Side-chain swaps in a minibinder against a DUF1330 protein

The target was a DUF1330 domain-containing protein from Acidimicrobiia. Its site combined one face of a helix, a neighboring strand and the adjoining loops.

Target sequence: MYRSEYVRMPSSNHKGSAQETKAEDMAGYFVLHTKWHTLERLSEYQQGAQEAVAEYGGKFLVYDVRPEVIEGESEHAATVILEFADLETVKAWYNSPGYQKVLQIRLESSEGIGRFVTNSG

Starting binder, 88 residues: SRPERELRELYREVERLVRELEEQDAPPLVLEVAGSMASILMNSIRTAIAEGPTAADVRRLQRHYRGIREEVLDLLAEERAKERRRRQ

This is the structural model for those sequences.
């Protein structure tokens, strides 16, 4: 009896083994807590960032310029949460030429913490 | 629909905020910040309307507006106080 010497590998490891259903393609988020100390270029940053967000299909899920601090100490003045289709998309947006053009404005004009976030189980 | 009508009313409210700042000769920094923040909110409203808005969208975007308005008005007061001190 002829048997193949090559076992067909399940393609799940190459094509969505970690994403077996659409429920596992969870939204990707950029979560930013930031305090701007120099506002003169805020408009320039926001315009460029917003254009790049739209290009990648993102949306502003949260924009709270004065979040309530209920515990701990925080010097961050605003909280922004952007929502994208998935983690790969939010990373692509962050590294896009459009966003990168204005990123330095925020980095030089503010202090804060930015994170990529998803509901990976 | 009611959510769409409420979001269209909110959109007009955002436009009024910016227009009122322009009419009262708000300092340039205030106008730039308000315009930029308003643009983000107006785009979010348009997107929600285009995708079939819900009551939850209305509440979320109204909260977004209230935060922007509060910040812009506080900035306006701050900038005008700075202008008064320079005049002295």
């Amino acid at each position: 009896m002829y048997r193949s010497e090559y076992v067909r590998m399940p393609s799940s490891n190459h094509k969505g083994s970690a994403q077996e259903t659409k429920a596992e393609d969870m939204a990707g988020y950029f979560v930013l807590h930031t305090k701007w100390h120099t506002l003169e270029r805020l408009s320039e940053y926001q315009q460029g960032a917003q254009e790049a967000v739209a290009e990648y299909g993102g949306k502003f899920l949260v924009y709270d310029v004065r979040p309530e601090v209920i515990e701990g100490e925080s010097e961050h003045a605003a909280t922004v949460i952007l929502e994208f289709a998935d983690l790969e998309t939010v990373k692509a947006w962050y590294n896009s030429p459009g966003y990168q053009k204005v990123l330095q404005i925020r980095l030089e004009s503010s202090e804060g913490i930015g994170r990529f976030v998803t509901n990976s189980g | 629909s009611r959510p769409e009508r409420e979001l269209r009313e909110l959109y007009r409210e955002v436009e009024r905020l910016v227009r009122e700042l322009e009419e009262q000769d708000a300092p340039p920094l205030v106008l730039e910040v308000a315009g930029s923040m308003a643009s983000i909110l107006m785009n979010s409203i348009r997107t929600a309307i285009a995708e079939g808005p819900t009551a939850a969208d209305v509440r979320r975007l109204q909260r977004h507006y209230r935060g922007i308005r509060e910040e812009v008005l506080d900035l306006l007061a701050e900038e005008r106080a700075k202008e008064r001190r320079r005049r002295q």

On the target, Leu39, Leu42, Phe60, Tyr63 and Val65 offered nonpolar surface, alongside polar Ser43, Gln46 and Gln50 and charged Asp64 and Arg66. The binder met them with its second and third helices. Each candidate carried swaps in the binder, chosen by a script, and was compared with the incumbent, the best design so far. Every structure and binding effect described here was computed rather than measured.

The first candidate, E32D+E71D, was predicted to bind more weakly. Binder Glu32 had only grazed target Glu40 and Ser43, while Glu71 had formed a salt bridge with target Arg66. Aspartate keeps the charge but is shorter, so it may have reached the arginine poorly. No reliable pose emerged to check this.

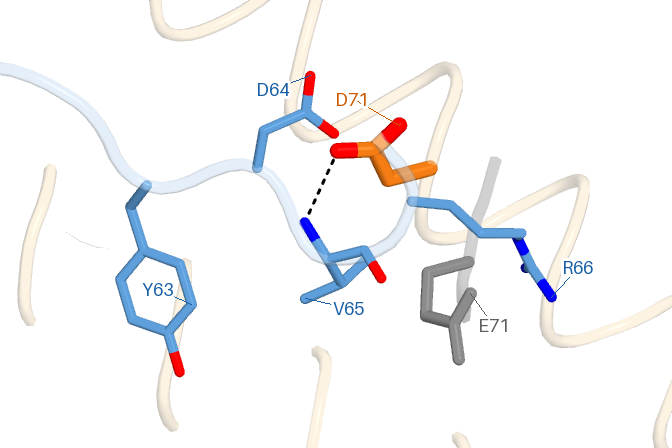
E71D beside target Tyr63 to Arg66, with the old side chain gray, the new one orange and target residues blue. Throughout, dashed lines are the polar contacts of just the one model drawn; a bond that most other predictions lack is treated as absent in the text.

Set against the incumbent, G67F was far inferior in predicted binding. Gly67, on the binder's third helix, had lightly touched target Val65. The variant could not be placed with confidence, perhaps because a ring did not fit where glycine had allowed a close approach.

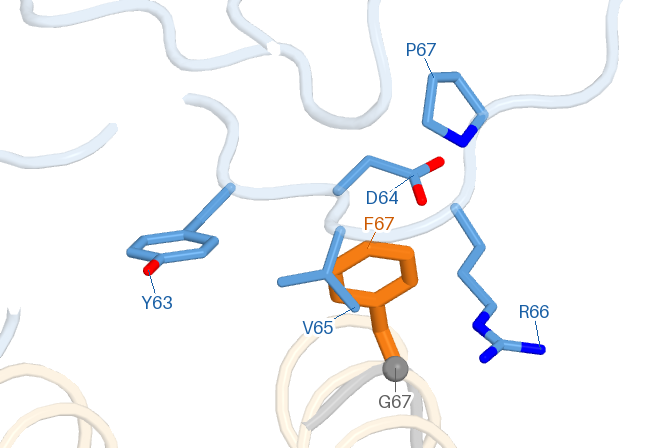
G67F laid onto the earlier pose, with target Tyr63 to Pro67.

With S36L, the modelled binder gripped the target far worse. Ser36, on its second helix, had rested against target Ser43 and hydrogen-bonded to Gln46. Leucine is bulkier and lacks the hydroxyl, either of which could explain why no dependable pose was found.

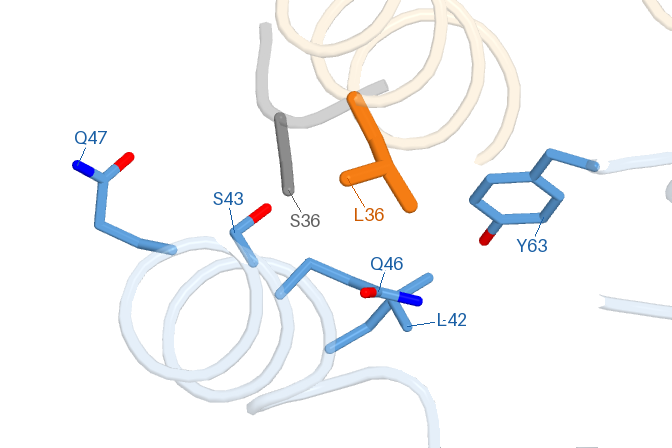
S36L near target Ser43 and Gln46.

Relative to the incumbent, I40A+G67W greatly weakened the predicted association. Binder Ile40 had nestled among target Gln46, Gln50, Phe60 and Tyr63. Alanine probably left a hollow there, while tryptophan may have crowded target Val65. The pose was uncertain, and the effects could not be separated.

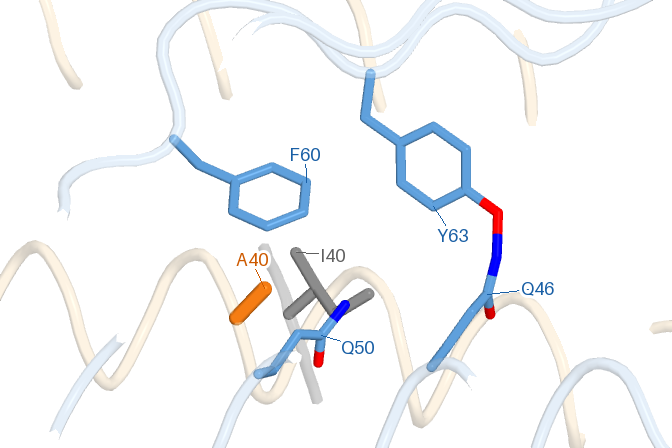
I40A with target Gln46, Gln50, Phe60 and Tyr63.

The prediction for S36D+H64Y was much weaker binding. The swaps put a charge where the binder's serine had bonded to target Gln46, and a larger ring where His64, on the third helix, had leaned on target Tyr63. Either could have disturbed the fit, but no trustworthy pose showed how.

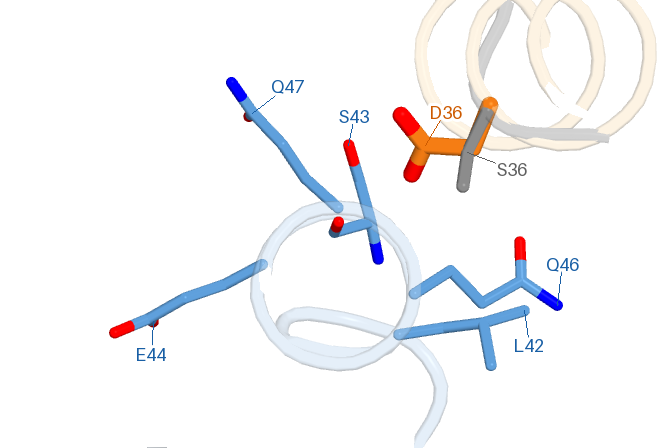
S36D laid onto the earlier pose, near target Ser43, Gln46 and Gln47.

S36T+I68P proved far inferior to the incumbent in computed binding. Threonine kept a hydroxyl but added a methyl group near target Gln46. Binder Ile68 had only brushed target Val65, yet proline breaks backbone hydrogen bonding and may have distorted the third helix. The binder's placement was unresolved.

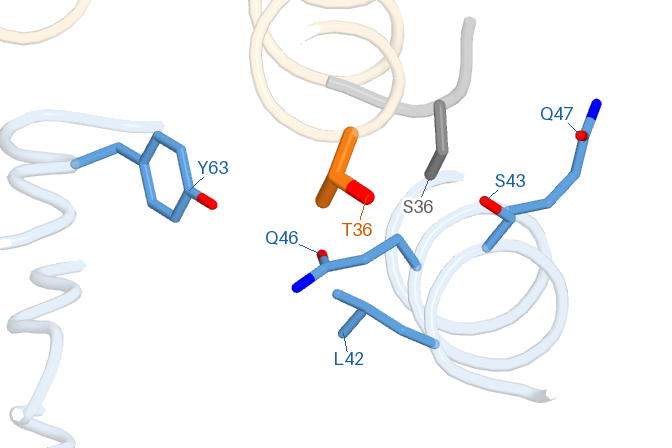
S36T near target Ser43 and Gln46.

With E70M, the binder's predicted grip was about the same. Glu70 had lain against target Arg66 and formed a salt bridge with it, whereas methionine kept only the packing. That bridge seemed dispensable, perhaps because binder Glu71 and Asp74 also paired with the arginine. The starting design remained the incumbent.

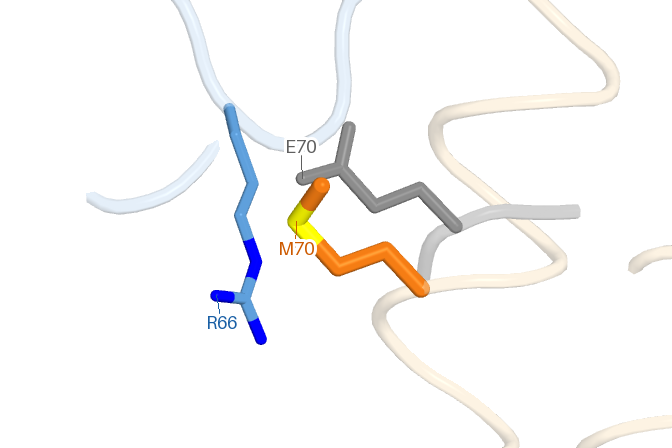
E70M beside target Arg66.

M42L+R59A greatly strengthened the modelled association and became the incumbent. Neither position, on the second and third helices respectively, held a steady target contact before or after. Elsewhere, binder Met37 gained packing against target Tyr63, binder His64 reached target Val62, and binder Arg60 hydrogen-bonded to the backbone of target Leu61. Leucine and alanine both suit helices and may have helped these settle against the site, though neither swap could be credited alone.

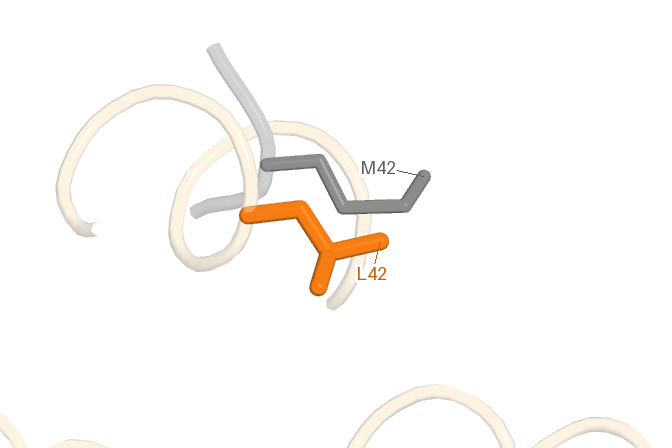
M42L, with no target residue close enough to draw.

Made on this new incumbent, M37I+H64W was predicted to bind far more weakly. Binder Met37 had packed against target Tyr63 and Val65, whereas isoleucine merely skimmed Gln46 and Tyr63. Tryptophan kept the histidine's contact with target Tyr63, bonded to its backbone and reached Phe60, but gave up Val62 and Asp64. Binder Arg60 also lost its bond to target Leu61, and binder Ile68 its packing against target Tyr63. The new contacts apparently did not repay these losses.

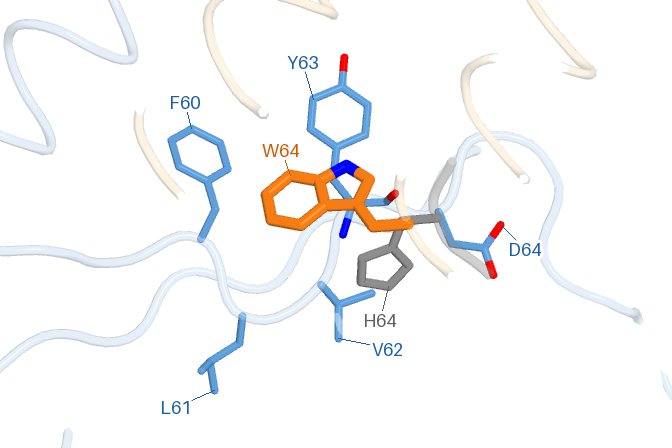
H64W along target Phe60 to Asp64.

Compared with the incumbent, E32G+R63M showed far inferior predicted binding. Binder Arg63 had formed a salt bridge with target Asp64, and methionine found no lasting contact. Position 32 stayed marginal to the interface, but glycine may have loosened the second helix, so the lost bridge was only one plausible cause.

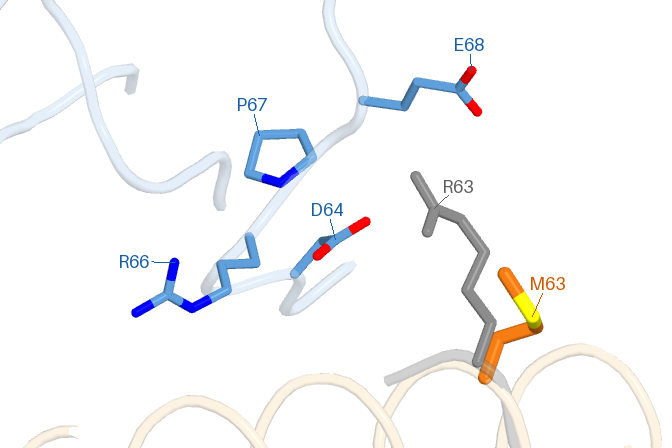
R63M near target Asp64, Arg66, Pro67 and Glu68.

With L29D+S36D, the binder was expected to hold the target far less well. Asp29 still touched target Leu39 but lost leucine's contact with Glu40. Asp36 hydrogen-bonded to target Ser43 and Gln47 instead of Gln46, and binder Ile40 lost its packing against Gln46. Stripping water from charged groups is costly, especially beside a leucine, and probably outweighed the new bonds.

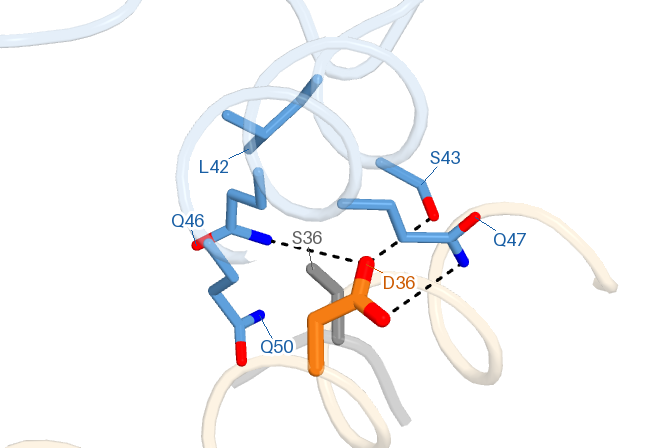
S36D among target Ser43, Gln46 and Gln47.

Relative to the incumbent, I40V sharply weakened the computed association. Valine, one carbon smaller, still met target Gln50, Phe60 and Tyr63 but no longer Gln46. Binder Glu71 gained contact with target Val65, but binder Met37, Arg60 and His64 lost their contacts with target Tyr63, Leu61 and Asp64, respectively. A small trim seemed to have shifted how both helices sat.

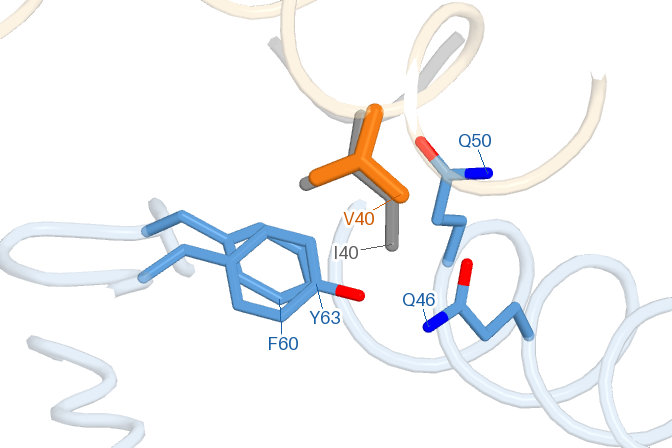
I40V with target Gln46, Gln50, Phe60 and Tyr63.

I68F was predicted to make no real difference to binding and was not kept. In the incumbent, binder Ile68 lay against target Tyr63 and Val65, while phenylalanine only grazed Val65. The contacts did not explain why this loss was tolerated.

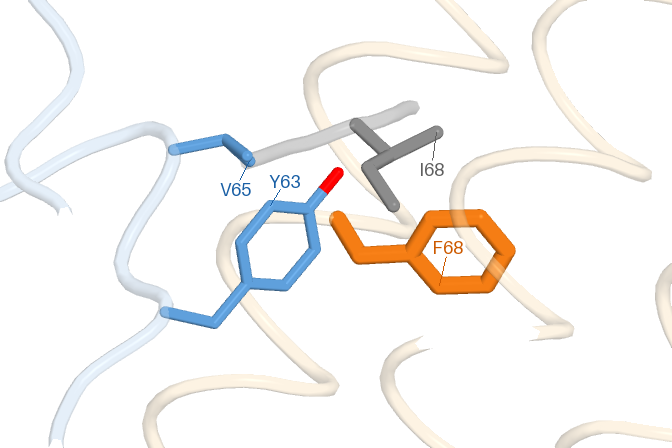
I68F beside target Tyr63 and Val65.

Set against the incumbent, E32Y+H64L was far inferior in modelled binding. Binder Glu32 had hardly engaged the target, whereas His64 had lain along target Val62, Tyr63 and Asp64. Leucine may have been a poor substitute for that flat, polar ring, but no convincing pose emerged, and the tyrosine could also have contributed.

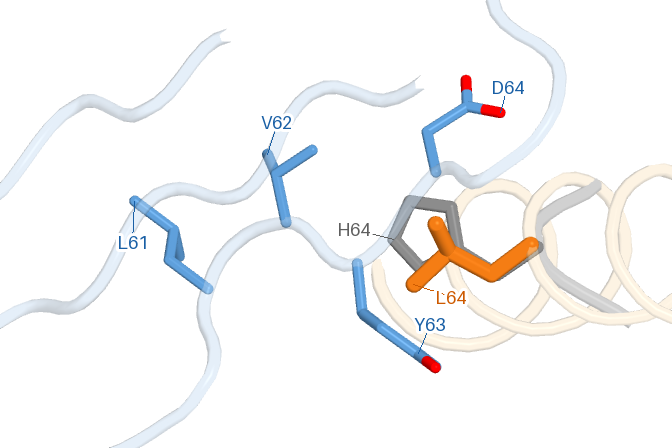
H64L laid onto the earlier pose, with target Leu61 to Asp64.

With R63K, the predicted grip was far worse. Lysine preserved the salt bridge to target Asp64, yet binder Met37 came away from target Tyr63 and Val65, and binder Arg60 lost its bond to the target's Leu61 backbone. Charge alone appeared insufficient, and arginine's longer reach and broad tip may have held the helices in position.

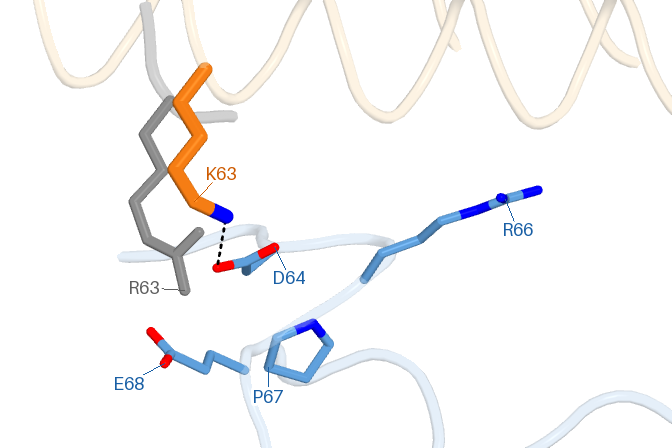
R63K near target Asp64, Arg66, Pro67 and Glu68.

E71F strengthened the predicted association and was carried forward. Glu71, on the binder's third helix, had packed against target Arg66 and formed a salt bridge with it. Phenylalanine gave up the bridge, kept the packing and also reached target Leu39 and Val65. Covering this nonpolar patch was probably worth more than the charge pair, and the short aspartate tried earlier would have offered no such cover.

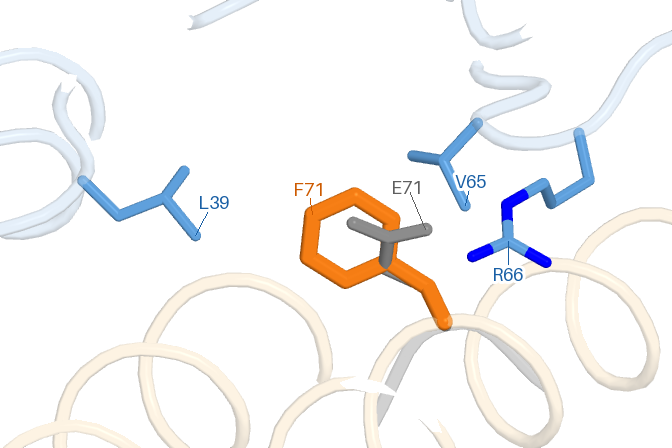
E71F with target Leu39, Val65 and Arg66.

The best design overall was M42L+R59A+E71F, with a confidently modelled interface and far better predicted binding than the start.

Final sequence: SRPERELRELYREVERLVRELEEQDAPPLVLEVAGSMASILLNSIRTAIAEGPTAADVARLQRHYRGIREFVLDLLAEERAKERRRRQ

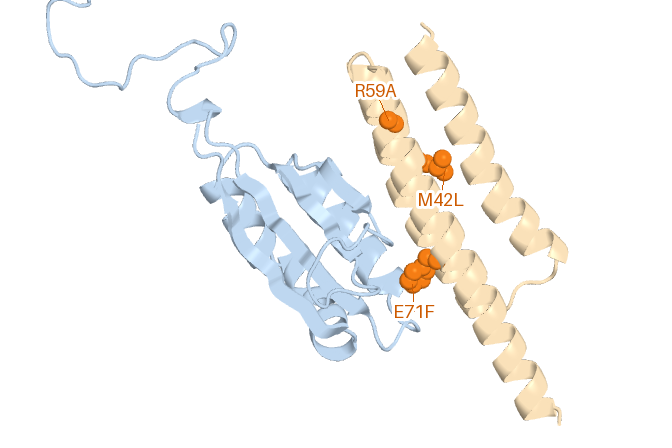
The whole final complex, with the target pale blue, the binder pale orange and the side chains changed by M42L+R59A+E71F as orange spheres.

Against this target, the predictions favored nonpolar packing supported by well-placed polar groups. On the binder's second helix, that meant Leu29 and Val33 against target Leu39 and Leu42, Met37 over Tyr63 and Val65, isoleucine rather than valine at 40 against Gln46, Phe60 and Tyr63, and a small serine at 36 bonding to Gln46. Binder Glu51 also paired with target Lys59 in the final model.

On the third helix, they favored Arg60 bonding to the target's Leu61 backbone, arginine at 63 facing target Asp64, histidine at 64 along the strand, and phenylalanine at 71 over target Leu39, Val65 and Arg66, with binder Asp74 still pairing with that arginine. Leu42 and Ala59 helped as a pair from outside the interface, while binder positions 70 and 68 tolerated methionine and phenylalanine, respectively. The predictions argued against bulk at 36 or 67 and against shortening 40 or 63. Less certainly, because the swaps came in pairs, they also disfavored acids at 29 and 36, replacements for Met37 or His64, and new glycines or prolines within the helices.